# Minibinder mutations against a DUF2262 domain-containing protein

The target was a DUF2262 domain-containing protein from Gammaproteobacteria.

Target sequence: MKLLENGEAHNKDRQATLESSSHAKDVKRQEAMYEEVLKNLRKSEKFEGALEGELIFKGSTVTIRLEPNGDPIESVKSLALKYLLSLEKYESTALDKLVEDCFSMYNDDWRDEEDPVLTKEEFISNLTLYHIEFLSSDSVDFFHSENDMFGGHSLIPQSFDGESFTYVQMYG

Starting binder sequence: MKKHYPLAYFRYKREGKIVVLAVPVTPDGEILNFGQPDLDLESDPEIVWLPPDHPRVLRAEAR

Computed backbone of the complex, before any changes:
Amino acid sequence: MKLLENGEAHNKDRQATLESSSHAKDVKRQEAMYEEVLKNLRKSEKFEGALEGELIFKGSTVTIRLEPNGDPIESVKSLALKYLLSLEKYESTALDKLVEDCFSMYNDDWRDEEDPVLTKEEFISNLTLYHIEFLSSDSVDFFHSENDMFGGHSLIPQSFDGESFTYVQMYG
Amino acid sequence: MKKHYPLAYFRYKREGKIVVLAVPVTPDGEILNFGQPDLDLESDPEIVWLPPDHPRVLRAEAR
Repeated sequence: MKLLENGEAHNKDRQATLESSSHAKDVKRQEAMYEEVLKNLRKSEKFEGALEGELIFKGSTVTIRLEPNGDPIESVKSLALKYLLSLEKYESTALDKLVEDCFSMYNDDWRDEEDPVLTKEEFISNLTLYHIEFLSSDSVDFFHSENDMFGGHSLIPQSFDGESFTYVQMYG
Repeated sequence: MKKHYPLAYFRYKREGKIVVLAVPVTPDGEILNFGQPDLDLESDPEIVWLPPDHPRVLRAEAR
């Protein structure tokens, strides 16, 4: 007698539900979590007028700061929401900019002679997003730790148009 | 031993915005591996070195 009348059909329905819903539900859950972060931002004790929060991205904590810098805070929140709802995409483009500007600089100049030459994939694997600043209504900075490739200096892809990362600077 | 050089800060204008650029500098004053050949930090009059106590430097370092 079959208490699970349809173990095969039940398993197939469950797997189809998991497959069809797992990616879409994960994305929707993450988006809802990030929207909630933006609703529960706290005042910065360090930067007057700034708001702060934190989220989990790819298993790591990422802190965020929203700085109005003369723009309405709601415009800065709109910029933050845009980036956070597509955070994996924007991080991917930030990493592309780091490869474009910094990959050969590491291998040719910063690397100690006894250390191996890195592939692009190995270079990227050393970069970890840890902090994001939304500066005004169109400026965004993505802070990355760099696993001592650059002397402990963070690498910051920067956007000045709320779309593309066009510059990299160092911090720390 | 890991290389770690202090950062020098410069101000310049890009696309209508004031940008603060931070670059590592050796003790002898050489800009190390800047990687931006279009910027002439020593000669371009539009690129202005900022002293360590400049408000923009203090804010950049506090981030």

Every structure and effect reported here came from computational prediction rather than measurement.

## 1. K2->M and R63->S

In the starting binder, loop residue K2 lay against target D148. At the other end of the chain, R63 formed salt bridges with target E133 and D141 and rested on F143 and Y171. Under K2->M and R63->S, the interface was predicted to become much weaker.

The mutant could not be placed reliably and was dropped. Serine has neither the charge nor the reach to pair with those acidic residues, a plausible cause, although the mutations were not tested separately.

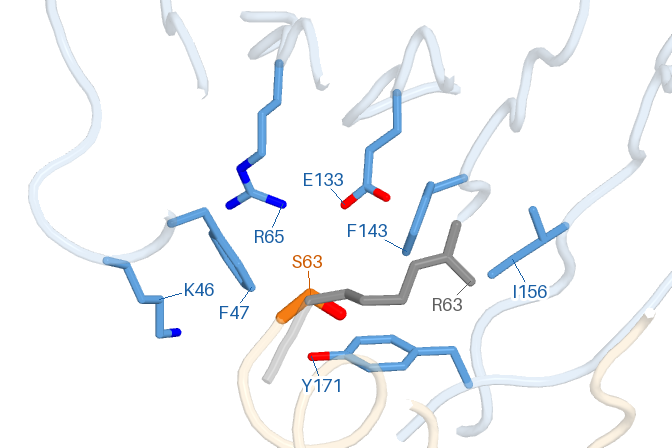
R63->S overlaid on the earlier pose near target E133, F143 and Y171, with the old side chain gray, the new one orange and target residues blue. In every panel, a dashed line is a polar contact in that particular model; the text counts only contacts that most of the models share.

## 2. Y5->E

Binder Y5, in the N-terminal loop, hydrogen-bonded through its backbone to target H153. In this binder, Y5->E sharply reduced predicted binding.

No dependable pose emerged. Glutamate could make the same backbone bond, so that contact did not explain the loss. The ring may have supported the loop, or the added negative charge may have suited this acidic target poorly.

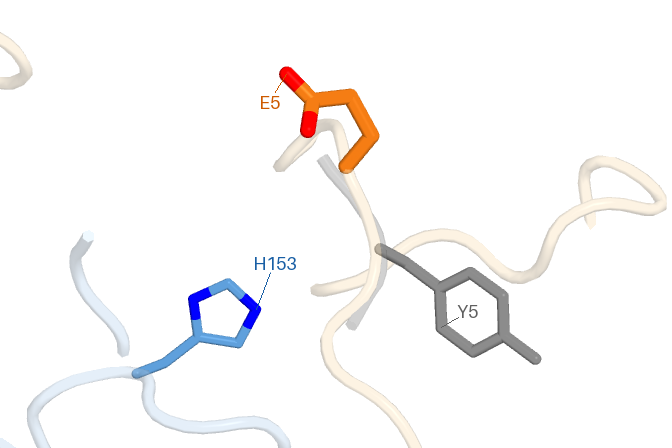
Y5->E beside target H153.

## 3. N33->I and L39->G

Both binder positions were in loops, where N33 grazed target M105 and L39 had no lasting target contact. With N33->I and L39->G introduced, the predicted verdict for binding was impairment.

The mutant's placement was uncertain, and the old contacts offered little explanation. Losing a polar side chain or adding a flexible glycine may have disturbed the binder's own shape.

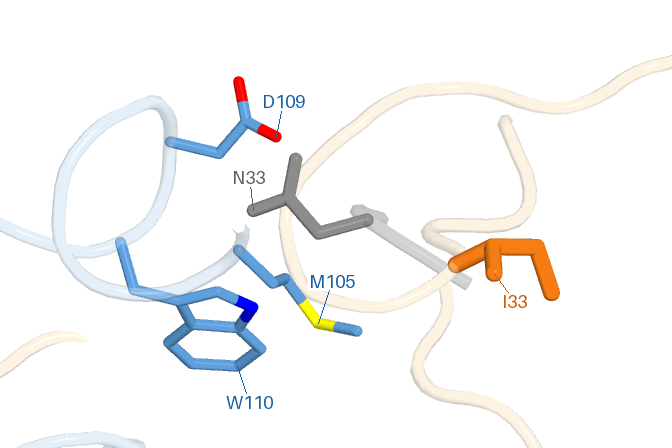
N33->I overlaid on the earlier pose near target M105, D109 and W110.

## 4. L7->W

L7, on the binder's first strand, sat against target H153, M170 and Y171. Relative to the best design so far, still the starting one, L7->W was predicted to bind about the same.

Tryptophan kept those neighbours and hydrogen-bonded to target H153 and the G172 backbone. Binder V20, L21 and A22 gained contacts around target Q169 and Y171. However, binder Y5 lost its bond to target H153, and binder P24 and L32 left target M170 and W110, respectively. The gains and losses apparently cancelled, and the mutation was not kept.

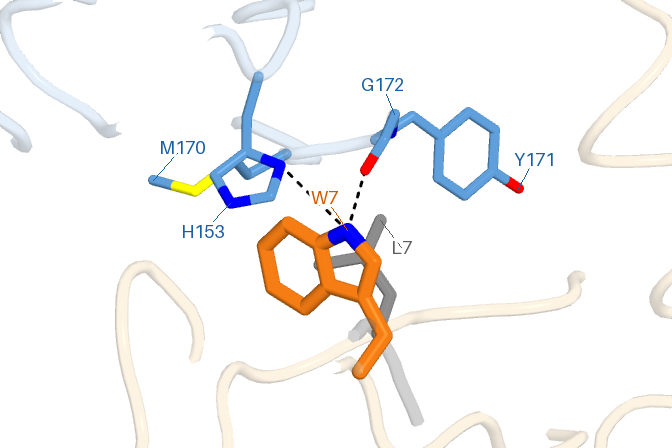
L7->W among target H153, M170, Y171 and G172.

## 5. E61->W

E61, in the binder's helix, made a backbone hydrogen bond to target Y171. Under E61->W, the modelled interface became far weaker.

The complex was too uncertain to show new contacts. A backbone bond does not require glutamate, so the trouble may instead have been fitting a bulky indole beside the target's C-terminus.

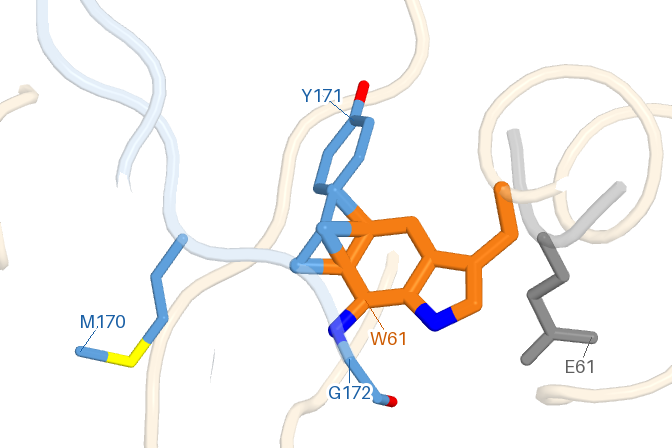
E61->W near target M170, Y171 and G172.

## 6. L7->Y and P24->F

Binder L7 touched target H153, M170 and Y171, while P24, on the binder's second strand, nestled against target W110 and M170. Together, L7->Y and P24->F greatly reduced computed binding.

No reliable binding arrangement was found. Since position 7 had tolerated tryptophan, suspicion fell more on replacing the compact proline, though this pair alone could not settle it.

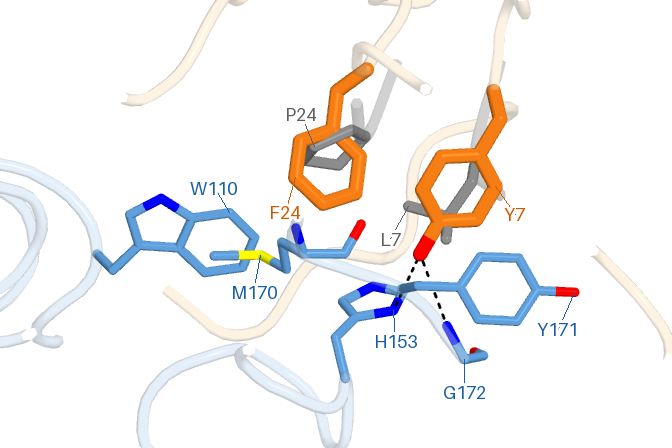
L7->Y and P24->F with target W110, H153, M170 and Y171.

## 7. K3->R

Binder loop residue K3 lay along target W110. With K3->R introduced, the forecast for binding was essentially no change.

Arginine only brushed target W110 and G151. One long, positively charged side chain seemed able to stand in for another near target D109 and D112, but it brought no advantage and lysine stayed.

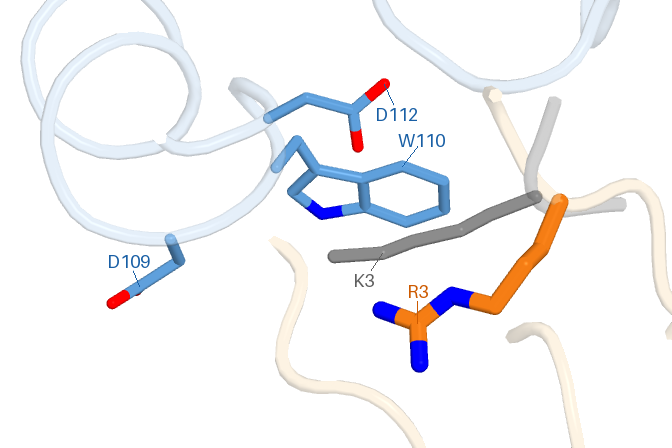
K3->R near target D109, W110 and D112.

## 8. V19->Y

V19, on the binder's second strand, leaned on target F160. Compared with the best design so far, V19->Y was expected to bind about equally well.

Tyrosine still met target F160, while binder R14 lost contact with target Y167. The site appeared to accept either an aliphatic or an aromatic surface. Valine was retained.

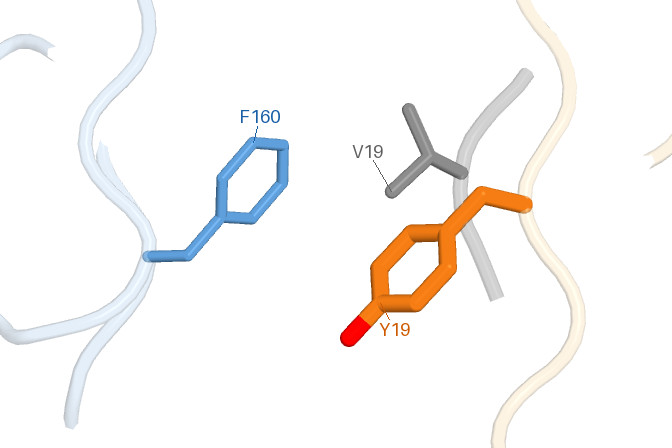
V19->Y beside target F160.

## 9. P24->Y

This mutant changed only binder P24, the strand residue against target W110 and M170. Under P24->Y, the interface was predicted to weaken severely.

The binder had no trustworthy pose. Together with the earlier phenylalanine mutant, this suggested that a large ring did not fit here, or that proline's restraint on the backbone was needed.

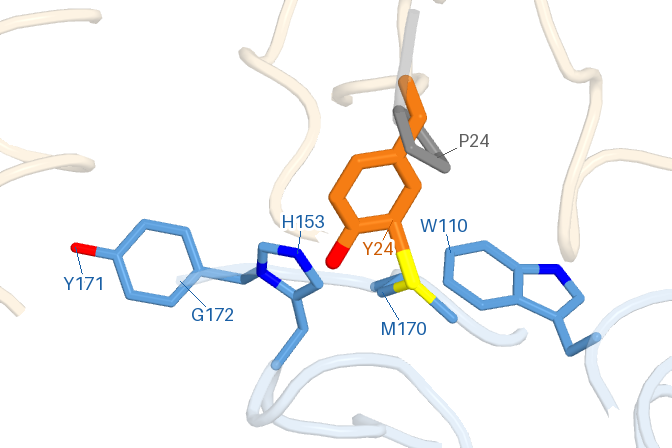
P24->Y near target W110, H153 and M170.

## 10. L21->K and R59->M

Binder strand residue L21 made only glancing contact with target Q169. In the binder's helix, R59 rested on target F47 and formed a salt bridge with E67. In this binder, L21->K with R59->M reduced predicted binding.

New contacts could not be assigned. Methionine cannot form the salt bridge, and lysine put a charge at a hydrophobic position, so either could have contributed.

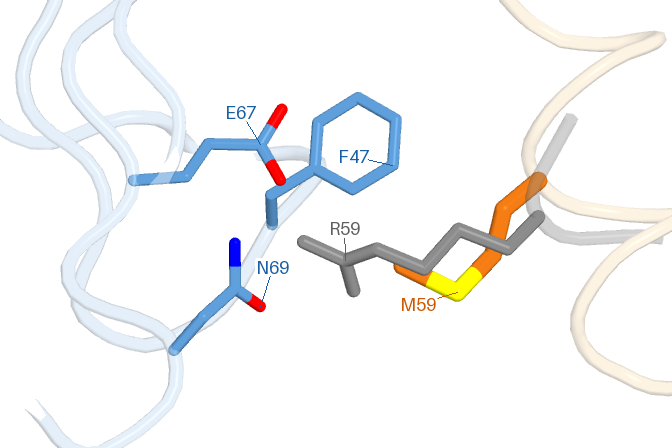
R59->M overlaid on the earlier pose near target F47, E67 and N69.

## 11. K3->I and R59->I

Binder K3 contacted target W110, and binder R59 engaged target F47 and E67. When K3->I and R59->I were introduced, the computed verdict for binding was severe impairment.

The pose was unresolved. Each mutation replaced a long, positive side chain near acidic target residues with a short, branched hydrocarbon. Lost charge and reach were plausible causes, but the share of each position was unknown.

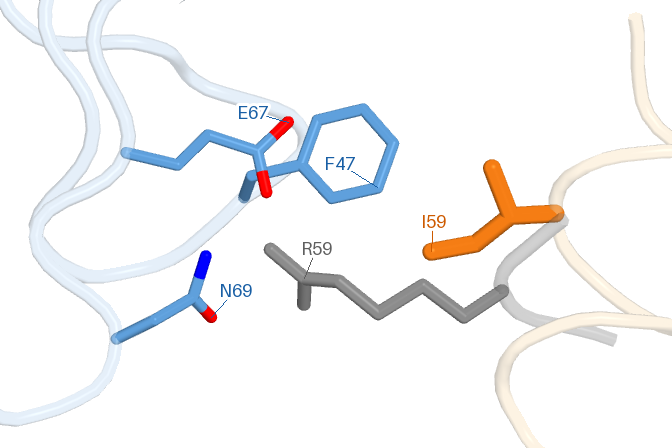
R59->I overlaid on the earlier pose near target F47, E67 and N69.

## 12. K17->S and L21->F

On the binder's second strand, K17 formed a salt bridge with target D138 and touched F160, while binder L21 skimmed target Q169. Relative to the best design so far, K17->S with L21->F was predicted to bind much the same.

Serine made no persistent contact, and phenylalanine settled against target Q169. Binder V20 and A22 picked up target Y171, while binder E61 lost its bond to that residue and binder L32 left target W110. The salt bridge seemed dispensable, or at least replaceable. Neither mutation was kept.

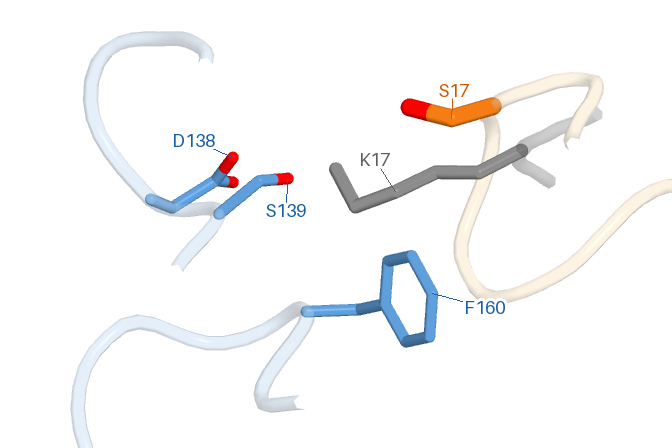
K17->S near target D138, S139 and F160.

## 13. E15->G and K17->L

Binder loop residue E15 had no stable target contact, and binder K17 still engaged target D138 and F160. Under E15->G and K17->L, the predicted interface became much stronger. This mutant replaced the starting binder as the best design so far.

Leucine found different partners, target N69 and L135, while glycine lightly touched target S139 and F160. Binder V20 gained a backbone hydrogen bond to target Y171, binder A22 lay against that ring, and binder G35 paired backbone to backbone with target V168. Binder L32 left target W110, and target Y171 lost its bond from binder E61 and its packing with binder R63.

Leucine's hydrophobic contact, together with a smaller, uncharged and more flexible loop residue, may have let the binder seat itself better. Neither mutation could be credited alone.

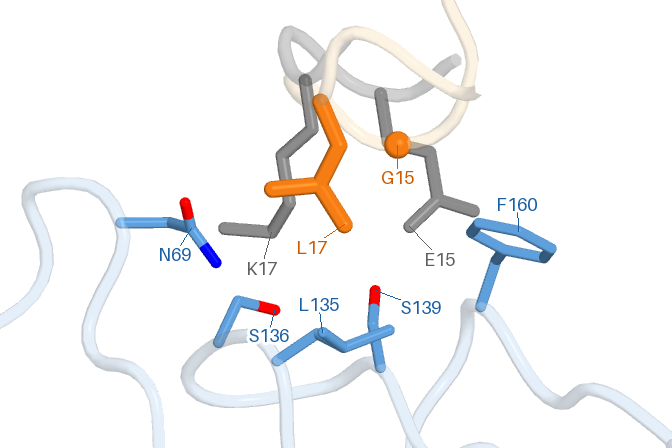
K17->L and E15->G near target N69, L135, S139 and F160, with the old binder overlaid on the new pose.

## 14. L17->V and L21->E

The binder's new L17 lay against target N69 and L135, and its L21 just reached target Q169. In this binder, L17->V with L21->E greatly reduced modelled binding.

The mutant could not be positioned with confidence. Valine may have been too short to reach target L135, or glutamate's charge may have been costly at position 21. The pair did not distinguish these explanations.

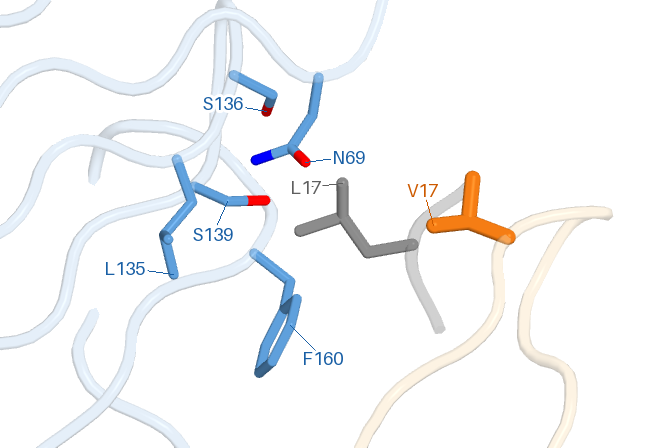
L17->V overlaid on the earlier pose near target N69, L135 and F160.

## 15. F34->R

In the best design so far, binder loop residue F34 sat among target C102, M105, V168 and M170. With F34->R introduced, the expected result for binding was heavy impairment.

No convincing pose remained. These target side chains form a nonpolar patch well suited to a phenyl ring, and burying arginine there would probably strip water from its charge with little compensation.

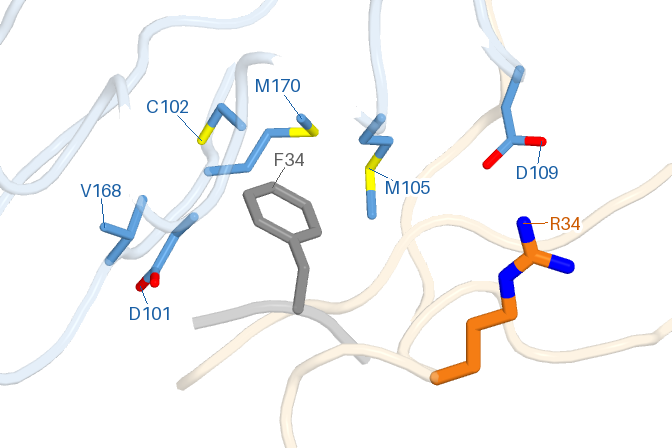
F34->R overlaid on the earlier pose among target C102, M105, V168 and M170.

## 16. H4->R

H4, in the binder's N-terminal loop, hydrogen-bonded to the backbone of target G151. Relative to the best design so far, H4->R was predicted to bind better, and it was carried forward alongside G15 and L17.

Arginine bonded to the backbones of target G151 and G172 and lay against G151 and H153. Binder K3 also gained a backbone bond to target G151, although binder L7 left target M170 and binder A22 lost a backbone bond to target Q169. Arginine's length and hydrogen-bond donors probably let it bridge the target's loop and C-terminus.

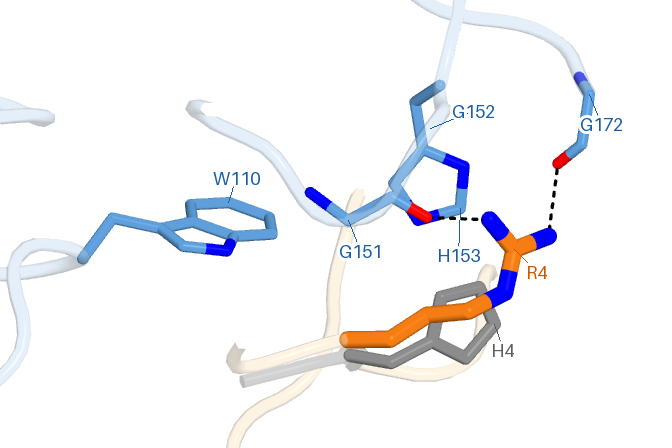
H4->R near target G151, H153 and G172.

## 17. K3->I

Binder K3 now rested on target W110 and made hydrogen bonds, each involving backbone atoms, with target D109, W110 and G151. Under K3->I alone, the computed interface became far weaker.

Isoleucine scarcely reached target W110, and the hydrogen bonds disappeared. Binder K2 lost target D148, and binder E61 lost target Y171 and G172. New contacts from binder F34 to target F150 and L155 did not compensate. Since arginine had been tolerated earlier, the position seemed to need length and positive charge, and branching near the backbone may also have distorted the loop.

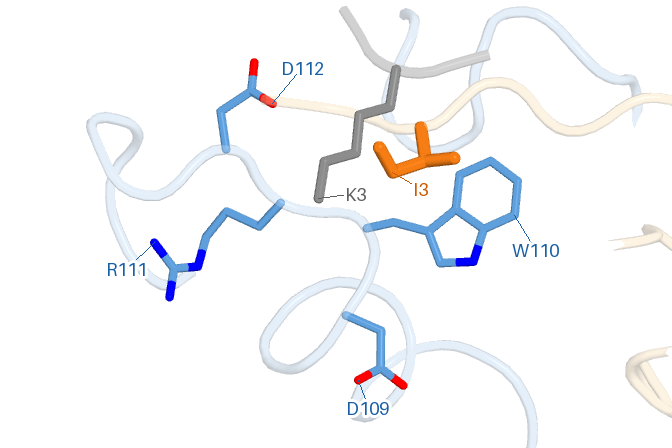
K3->I beside target D109, W110, R111 and D112.

## 18. V20->L and L21->Y

On the binder's second strand, V20 made backbone hydrogen bonds to target Q169 and Y171, and binder L21 now lay against Q169. In this binder, V20->L with L21->Y sharply reduced predicted binding.

Leucine kept the bond to target Q169 but only leaned on Y171, while tyrosine hydrogen-bonded to target Q158 and touched Q169. Binder L7, R14 and F34 gained contacts, yet binder A22 and E61 no longer rested on target Y171, and binder R59 lost its salt bridge to target E67. Added bulk at either position may have shifted the strand, trading valuable contacts for lesser ones.

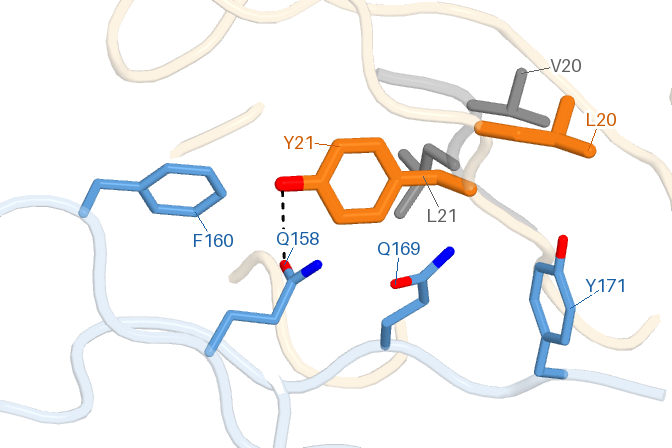
L21->Y and V20->L with target Q158, F160, Q169 and Y171.

## 19. R4->D

Binder R4 bridged the backbones of target G151 and G172 and touched H153. With R4->D introduced, the predicted verdict for binding was impairment, so arginine stayed.

Aspartate hydrogen-bonded to target H153 instead. Binder K3 lost its backbone bond to target G151, and binder L7 left target Y171. Histidine and arginine can both donate hydrogen bonds to backbone oxygens, whereas a short, negative aspartate cannot, which probably accounted for the difference.

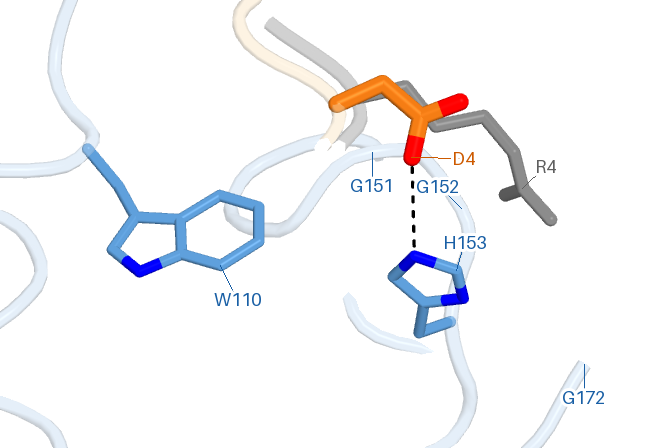
R4->D near target G151, H153 and G172.

## The resulting design and what the target favored

The best design overall carried H4->R, E15->G and K17->L. It had a confidently modelled interface and was predicted to bind far better than the starting binder.

Final binder sequence: MKKRYPLAYFRYKRGGLIVVLAVPVTPDGEILNFGQPDLDLESDPEIVWLPPDHPRVLRAEAR

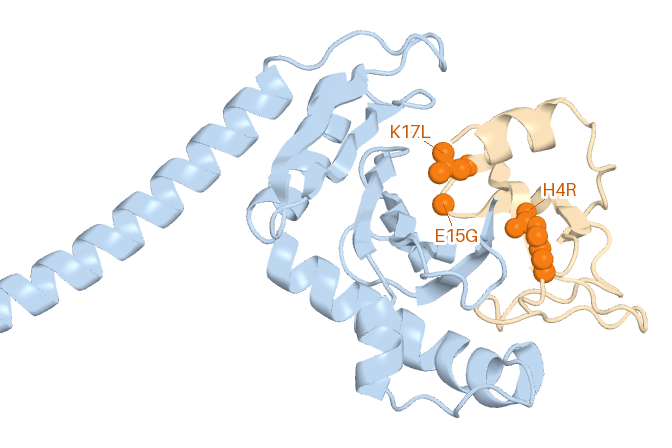
The whole final complex, with the target pale blue, the binder pale orange and side chains that differ from the start as orange spheres.

The predictions favored long, positive side chains near both ends of the binder. At the N-terminus, that meant lysine or arginine at position 3 beside target W110, and arginine at position 4 reaching target G151 and G172. At the C-terminus, binder R59 paired with target E67 and binder R63 with target E133 and D141, although these arginines were only ever replaced alongside other mutations.

Between the ends, the predictions favored nonpolar side chains of fitting size: compact P24 against target W110 and M170, F34 in the patch around target M105 and V168, and leucine at position 17, accompanied by G15, near target N69. Backbone bonds from binder V20 and G35 held the target's V168 to Y171 strand, while binder Q36, P37 and D38 gathered around target Y167. Binder L7->W and V19->Y were tolerated without benefit.

The predictions argued against isoleucine at binder position 3, acidic residues at 4 and 5, large rings at 24 and 61, and arginine at 34. Charge at 21, or enlarging 20 and 21 together, also looked unfavorable, though only paired mutations supported this. Added contacts were no guarantee of stronger predicted binding when they came at the expense of those around target W110, G151 and Y171.